The target is a YCII-related domain-containing protein from Pleosporales.

Target sequence: MATGSAPLQEWLVIIPDHVGALNKRLAARPKHLEGLKKDREDLWLWGGAMLEEPIEPGSTDPPKMKGSAMLIGAKTKEEVIERVKKDVYVDEGVWDLEKIQIIPFKSALRKAL

Starting minibinder sequence: QEFPPLPLSDAVVDEILAEFRRNGVEPIDEEDMRELIRKYAREGDYSWFFDIISRETLRRLLAKQ

Here is the predicted structure of the unmutated complex.
């Protein structure tokens, strides 16, 4: 099992929200993002909110978020689980950890829109 | 700048919080949320606001500043 000397691996993490959690997510989101900023720089490689539907071009309406998808740099799957469980989104009933997917990943392309 | 950095007055913070509530977003801690509203407006980072209310609505509220 990988230990503190192992190289970082990439982990694709998909966490749906609990049904009806959007308002809780919106209330907690600033604290969630502030928490991510306090983590080591190579932990959260990218991340974002999963949406119920695509954002319409030109829309100014708030997006309907339904979960999170992210790429995490960690030595082990256990390290990923440990950090996810501590997130404010867990305490506030946003993330449904019973539906979490944690998949080892090998990045090929990364581009911003 | 359509949405510039702003040091919001208490009255405008109250109105933004009221609008968050109209959209179903209830603060975990009211004073904490007021502080977050002030912080991000002062930084000119309105992305969290736009996740809750429309740009049109925020523009109208900030015009009272």
């Amino acid at each position: 099992m990988a230990t503190g000397s192992a190289p970082l691996q990439e982990w694709l993490v998909i966490i749906p929200d609990h049904v009806g959690a959007l308002n809780k997510r919106l209330a907690a989101r600033p604290k969630h993002l502030e928490g991510l900023k306090k983590d080591r720089e190579d932990l959260w490689l990218w991340g974002g909110a999963m949406l119920e539907e695509p954002i319409e071009p030109g829309s100014t309406d708030p997006p309907k978020m339904k979960g999170s998808a992210m790429l995490i740099g960690a030595k082990t799957k256990e390290e990923v689980i440990e950090r996810v469980k501590k997130d404010v989104y867990v305490d506030e009933g946003v993330w449904d950890l019973e539906k979490i997917q944690i998949i080892p990943f090998k990045s090929a392309l990364r581009k911003a829109l | 700048q359509e949405f510039p950095p702003l040091p919001l007055s208490d009255a405008v913070v109250d109105e933004i919080l009221a609008e968050f509530r109209r959209n179903g977003v209830e603060p975990i801690d009211e004073e904490d949320m007021r502080e977050l509203i002030r912080k991000y407006a002062r930084e000119g980072d309105y992305s969290w606001f736009f996740d809750i209310i429309s740009r049109e609505t925020l523009r109208r509220l900030l015009a009272k500043q």

All structures and binding effects here are model predictions, and experiments might show otherwise.

Problem: What does p.Ile28Asp, in a binder loop, do to the starting design?

Solution: Predicted affinity stays about the same. Ile28 rests against the target's Ala28 and Glu92, whereas aspartate gives up that packing and puts a negative charge near Glu92. Since neither change costs much, the original contact probably contributes little. The starting design remains the incumbent, the best so far.

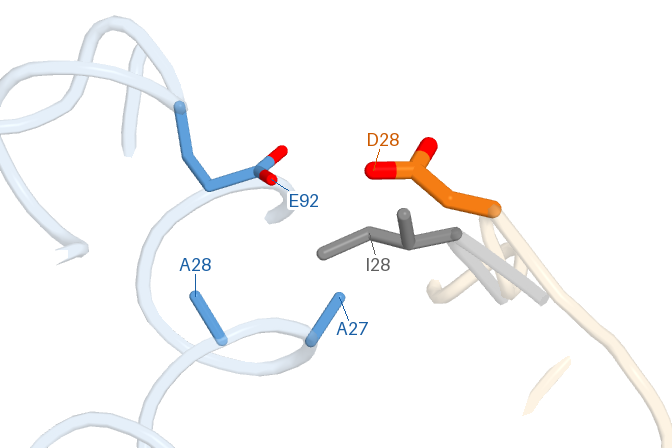
The p.Ile28Asp site near target Ala27, Ala28 and Glu92, with the old side chain gray, the new one orange and target residues blue. Dashes in these pictures mark polar contacts in a single prediction; the text counts only contacts that most of the models share.

Problem: How does p.Met33Phe, in the binder's second helix, compare with the incumbent?

Solution: Predicted affinity falls. Met33 lies against the target's Ala27, but the mutant cannot be placed on the target with confidence. A flexible methionine may settle into a space that a rigid ring cannot.

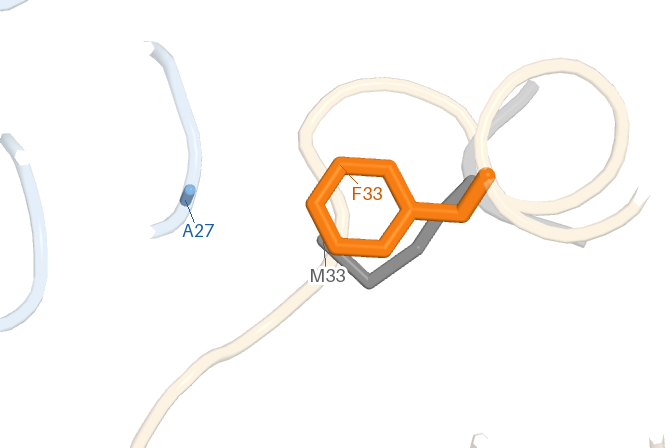
The p.Met33Phe site beside target Ala27.

Problem: What follows from p.Ile52Arg, in the binder's third helix?

Solution: The mutation is predicted to be harmful. Ile52 makes a hydrophobic contact with the target's Leu26, and with arginine the binding arrangement becomes uncertain. A long, charged side chain is plausibly a poor partner for leucine.

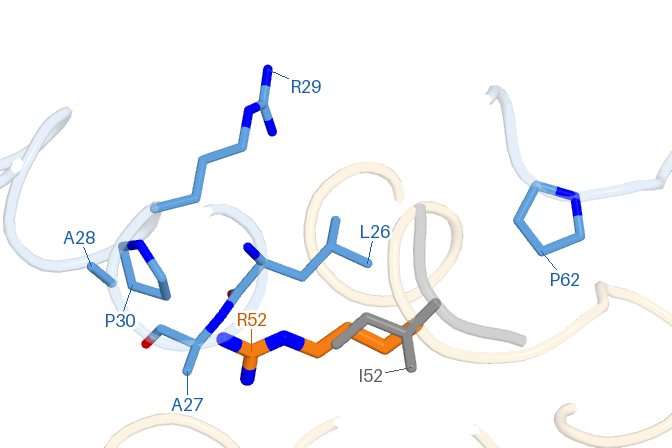
The p.Ile52Arg mutant overlaid on the incumbent's pose, near target Leu26, Arg29 and Pro30.

Problem: What is the effect of p.Val25Leu, in the loop after the binder's first helix?

Solution: It is expected to reduce affinity. Val25 nestles against the target's Leu26 and Ala27, while the leucine mutant has no reliable placement. Both side chains are hydrophobic, so the extra length or different branching is the likely difficulty.

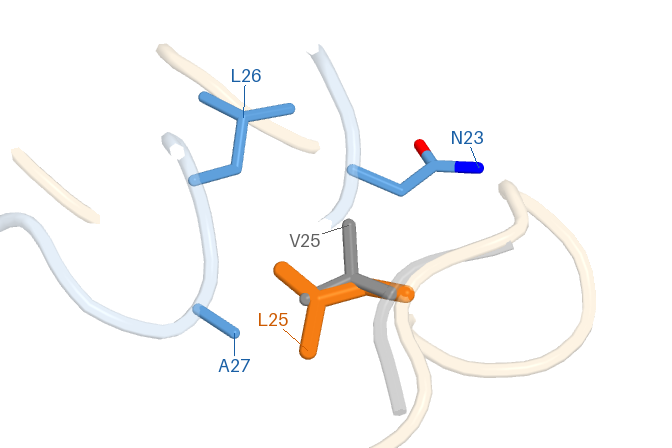
The p.Val25Leu site with target Asn23, Leu26 and Ala27.

Problem: How does the binder respond to p.Ile28Ala?

Solution: This mutation is predicted to be tolerated, and the incumbent stays. Alanine only grazes the target's Glu92 and loses isoleucine's contact with target Ala28. Elsewhere, binder Arg55 leaves target Thr60. As with aspartate, the packing at position 28 looks dispensable.

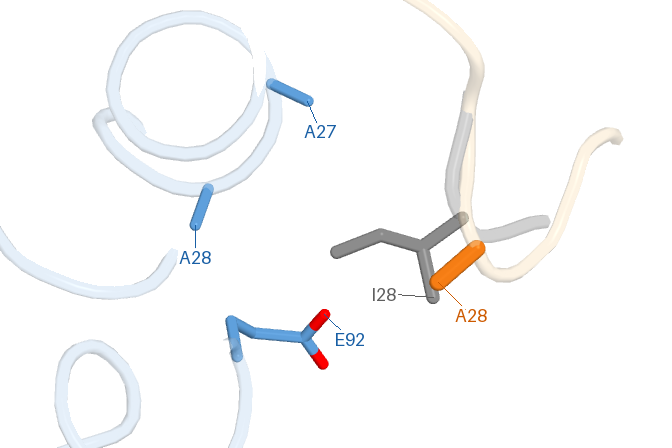
The p.Ile28Ala site with target Ala27, Ala28 and Glu92.

Problem: And what about p.Ile28Phe at the same position?

Solution: Predicted affinity decreases. Isoleucine's contacts with target Ala28 and Glu92 give way to a complex that cannot be modelled reliably. Together with the tolerated aspartate and alanine, this suggests a position with loose chemical requirements but limited room.

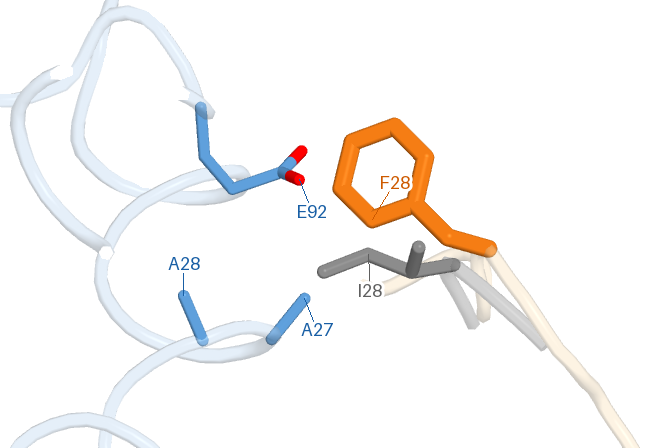
The p.Ile28Phe mutant overlaid on the incumbent's pose, near target Ala27, Ala28 and Glu92.

Problem: How does p.Ile52Tyr fare in the binder's third helix?

Solution: The mutation is predicted to be damaging. The mutant's position on the target is doubtful, so nothing dependable replaces the contact between Ile52 and target Leu26. Tyrosine offers plenty of nonpolar surface, but its broad ring may be the wrong shape.

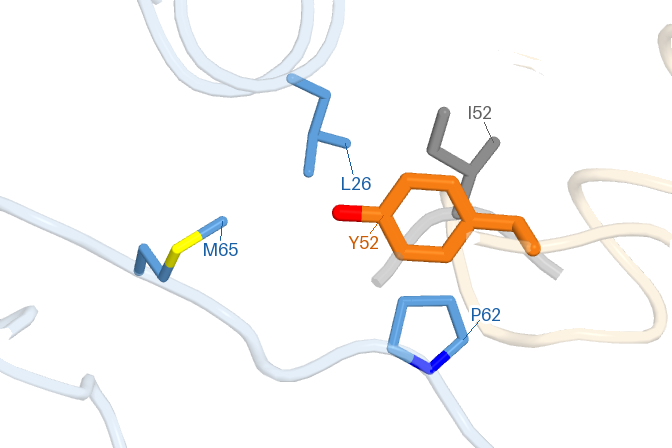
The p.Ile52Tyr site with target Leu26, Pro62 and Met65.

Problem: What happens with p.Tyr40Arg, in the binder's second helix?

Solution: Predicted affinity falls. Tyr40 forms a hydrogen bond with the target's Glu34. Arginine could in principle pair with that glutamate, yet no trustworthy complex emerges. The ring may hold its hydroxyl in place in a way that a flexible charged chain cannot imitate.

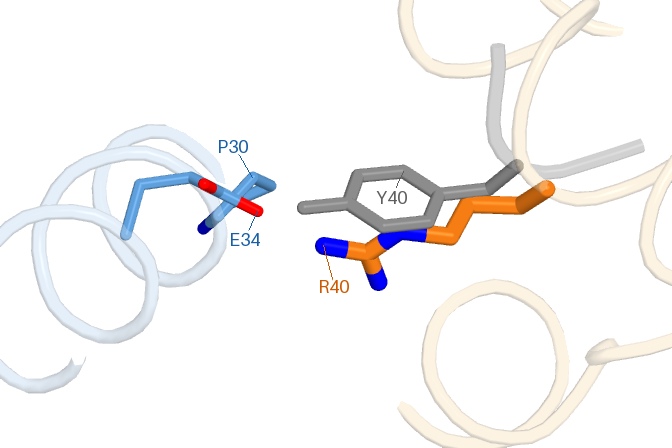
The p.Tyr40Arg site with target Pro30 and Glu34.

Problem: What does p.Asn23Gln, in the binder's first helix, do?

Solution: Predicted affinity rises, and this mutant becomes the incumbent. Both the old and the new side chain only brush the target's own Asn23, so the contacts do not explain the gain. Glutamine generally suits helices better than asparagine and might steady the binder here.

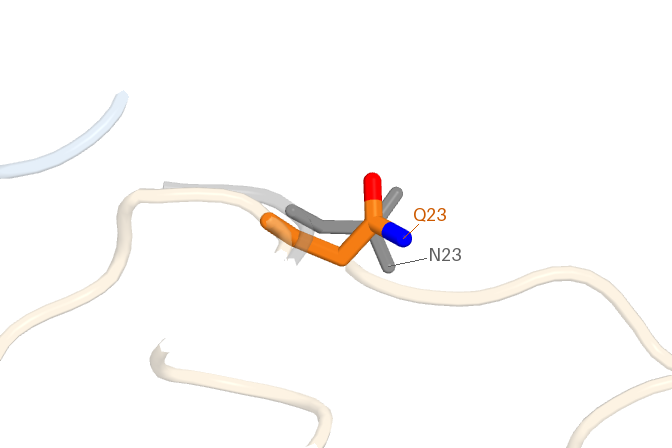
The p.Asn23Gln site, with no target residue close enough to be drawn.

Problem: With Gln23 carried forward, what comes of p.Asp51Gln in the binder's third helix?

Solution: The mutation is expected to reduce affinity. Asp51 forms a salt bridge with the target's Arg29 and touches its Met65, whereas the glutamine mutant has no well-defined binding arrangement. Glutamine is polar but neutral, which points to the negative charge as the missing feature.

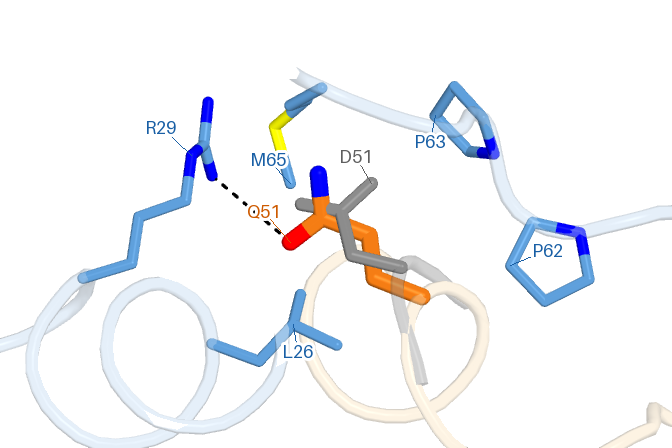
The p.Asp51Gln site with target Arg29, Pro63 and Met65.

Problem: Next along that helix, how does p.Ile52Leu compare?

Solution: Predicted affinity falls sharply. Leucine is an isomer of isoleucine, yet the contact with target Leu26 gives way to an uncertain complex. With arginine and tyrosine also disfavored, the site appears to need isoleucine's particular shape, branched close to the backbone.

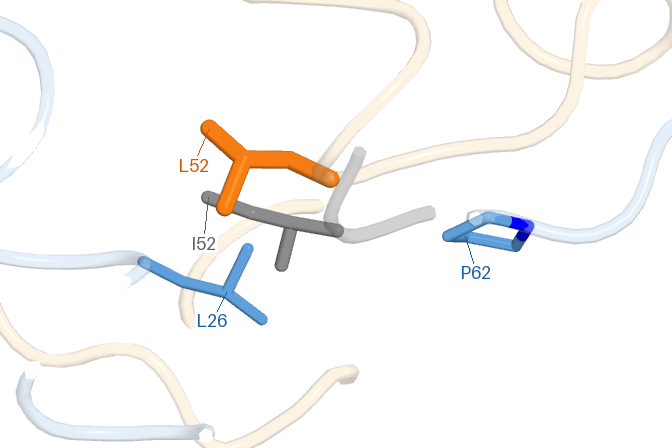
The p.Ile52Leu site with target Leu26 and Pro62.

Problem: Back in the binder's loop, what does p.Val25Asp do?

Solution: It is predicted to be very harmful. In the incumbent, Val25 sits against target Asn23 as well as Leu26 and Ala27, but the mutant cannot be positioned reliably. Pressing a carboxylate onto this largely nonpolar patch would probably strip away its water without compensation.

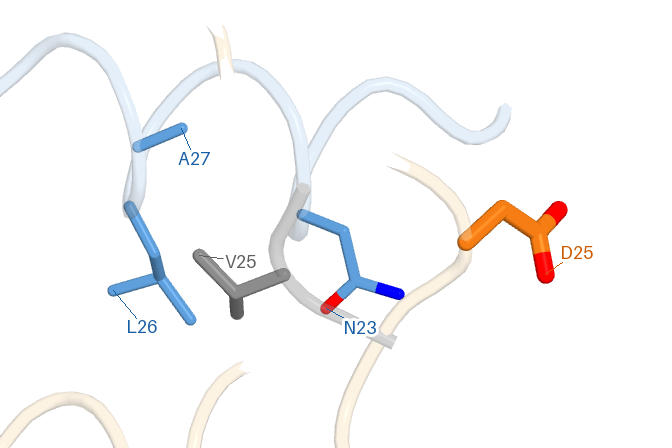
The p.Val25Asp mutant overlaid on the incumbent's pose, near target Asn23, Leu26 and Ala27.

Problem: How does p.Val25His fare?

Solution: Predicted affinity decreases greatly. Valine's fit against target Asn23, Leu26 and Ala27 has no dependable counterpart in the mutant. Histidine is both bulkier and more polar, and either property could be at fault.

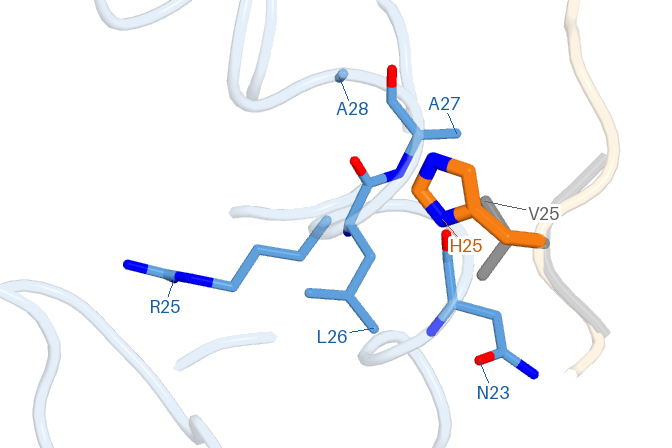
The p.Val25His mutant overlaid on the incumbent's pose, near target Asn23, Leu26 and Ala27.

Problem: What is the effect of p.Leu36Tyr, in the binder's second helix?

Solution: Predicted affinity increases greatly, making this mutant the incumbent. Leu36 touches only the target's Pro30, while tyrosine extends over Glu34 as well. Binder Tyr40 also comes to rest on Pro30, and binder Trp48 on target Arg29. Aromatic rings stack well against proline, and this broader packing seems to outweigh the loss of the salt bridge from binder Lys39 and the hydrogen bond from Tyr40, both to Glu34.

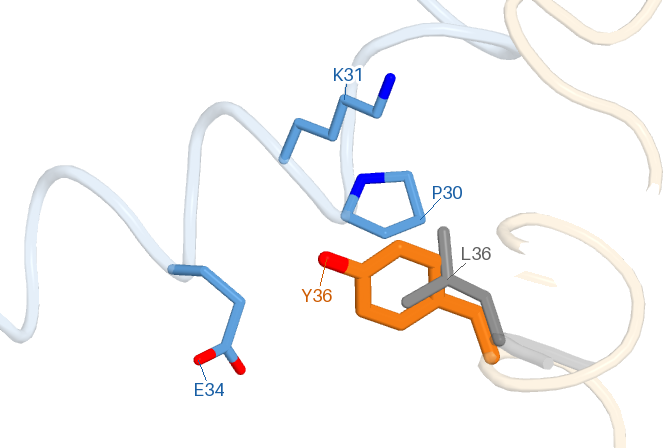
The p.Leu36Tyr site with target Pro30, Lys31 and Glu34.

Problem: With Gln23 and Tyr36 in place, what follows from p.Ser54Met, in the loop after the binder's third helix?

Solution: The mutation is expected to reduce affinity substantially. Ser54 only skims the target's Thr60 and Pro62, and with methionine the complex is poorly determined. So light a contact hardly explains the loss, though a longer side chain might crowd the target's loop or disturb the binder's own.

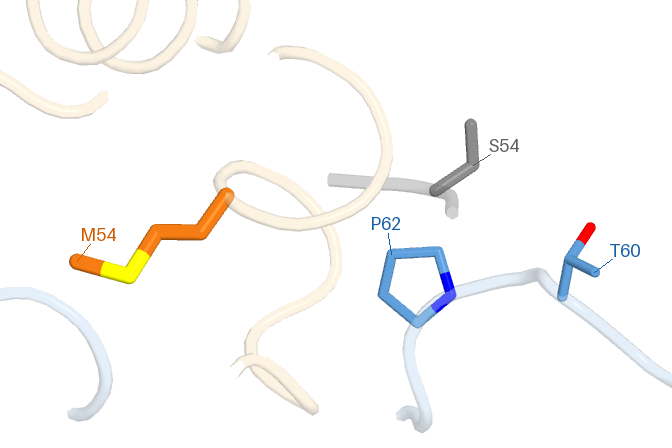
The p.Ser54Met mutant overlaid on the incumbent's pose, near target Thr60 and Pro62.

Problem: What does p.Val25Asn do to this incumbent?

Solution: It is predicted to be severely damaging. Once more, valine's contacts with target Asn23, Leu26 and Ala27 are exchanged for a doubtful placement. Asparagine is neutral and fairly small, so charge and bulk cannot be the whole story. Taken with leucine, aspartate and histidine, it suggests that the site wants a side chain both compact and nonpolar.

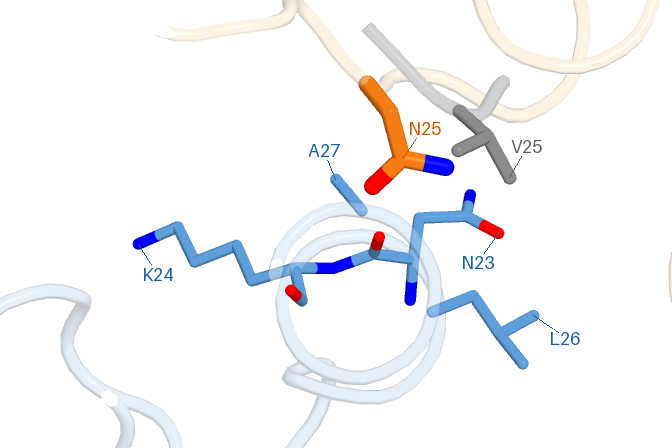
The p.Val25Asn mutant overlaid on the incumbent's pose, near target Asn23, Leu26 and Ala27.

Problem: How does p.Tyr36Lys compare with the incumbent?

Solution: Predicted affinity falls steeply. Like tyrosine, lysine lies along the target's Pro30 and Glu34, and it even adds a salt bridge to Glu34, although the one between binder Asp32 and target Lys31 disappears. A thin, flexible chain apparently cannot replace a flat ring, even when it reaches the same residues with a complementary charge.

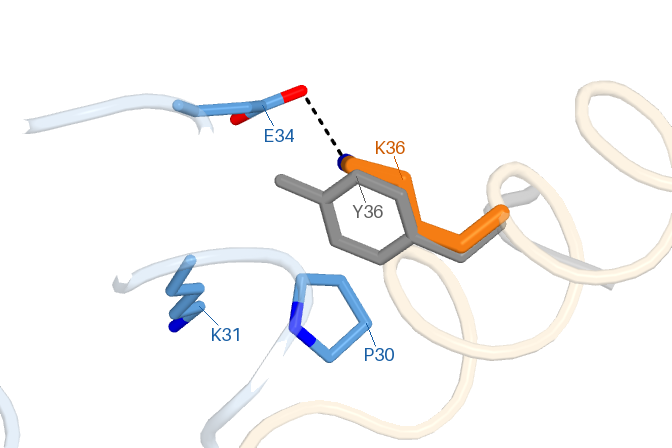
The p.Tyr36Lys site with target Pro30, Lys31 and Glu34.

Problem: What happens with p.Asp51Glu, in the binder's third helix?

Solution: The mutation is expected to enhance affinity, and it is carried forward in a new incumbent. Glutamate keeps the salt bridge to target Arg29 and the contact with Met65, while adding packing against Arg29 and Pro63. Elsewhere, binder Lys39 and Tyr40 regain their bonds to target Glu34, and binder Asp32 loses its salt bridge to target Lys31. Glutamine has similar length but was disfavored, so the extra reach probably helps only when the charge is kept.

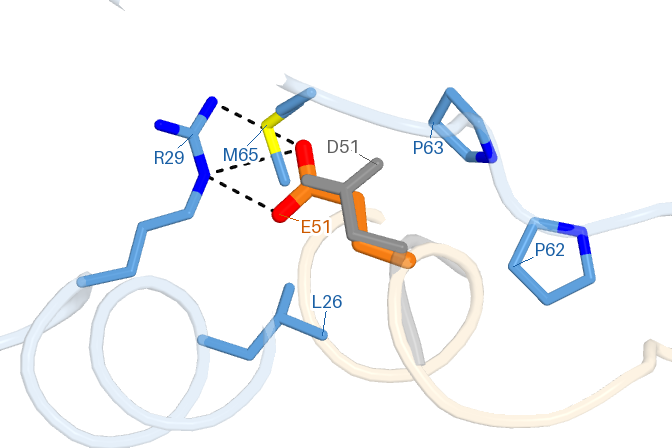
The p.Asp51Glu site with target Arg29, Pro63 and Met65.

Problem: With Gln23, Tyr36 and Glu51 present, what does p.Tyr36Val do?

Solution: Predicted affinity decreases, so Tyr36 stays. Valine still touches the target's Pro30 but no longer reaches Glu34. Binder Lys39 and Tyr40 lose their bonds to Glu34, and binder Arg55 leaves target Thr60. Leucine, lysine and valine all trail tyrosine here, consistent with a preference for a broad aromatic surface.

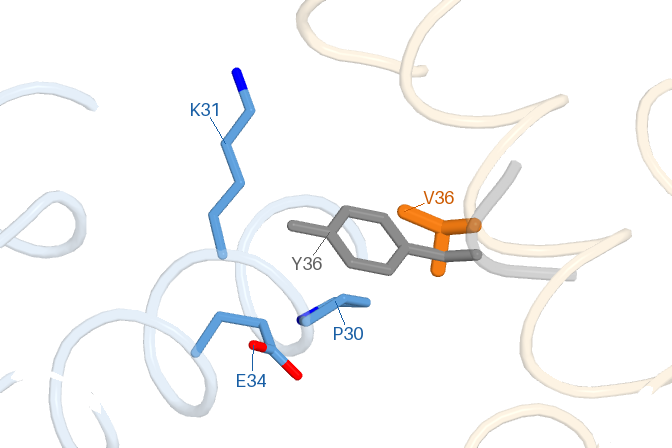
The p.Tyr36Val site with target Pro30, Lys31 and Glu34.

The best design overall combines p.Asn23Gln, p.Leu36Tyr and p.Asp51Glu. Its predicted affinity is far above that of the starting design, and its interface is modelled with confidence.

Final sequence: QEFPPLPLSDAVVDEILAEFRRQGVEPIDEEDMREYIRKYAREGDYSWFFEIISRETLRRLLAKQ

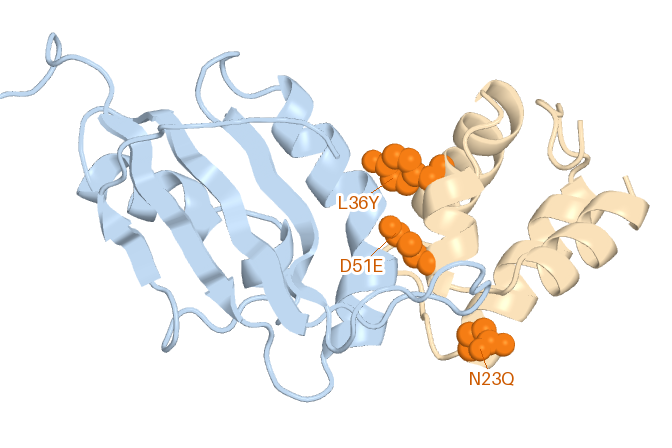
The whole final complex, with the target pale blue, the binder pale orange and side chains that differ from the start as orange spheres.

For this target, the predictions favor a binder that closely covers the helical surface from Asn23 to Glu34. Target Leu26 and Ala27 call for precisely shaped hydrophobic partners: valine at binder position 25, isoleucine at 52 and methionine at 33. Target Pro30 is best covered by aromatic rings, here binder Tyr36, Tyr40 and Trp48. Hydrogen bonds from the binder's Gly24 backbone to target Asn23, and from Trp48 to the backbone of target Leu26, complete this core, though no mutant tests them.

Around that core, the predictions favor an acid at binder position 51, preferably glutamate, which pairs with target Arg29 and reaches Pro63 and Met65. Target Glu34 is met by binder Lys39 and the hydroxyl of Tyr40, although Lys39 also sits near the like-charged target Lys37. Glutamine is preferred to asparagine at binder position 23, for reasons the contacts leave open, and position 28 accepts isoleucine, alanine or aspartate.

The predictions argue against polar or larger side chains at binder position 25, even a conservative swap at 52, added bulk at 28, 33 or 54, and removing the charge at 51. They also disfavor trading the tyrosines at 36 and 40 for positive charges, however inviting the target's Glu34 may look.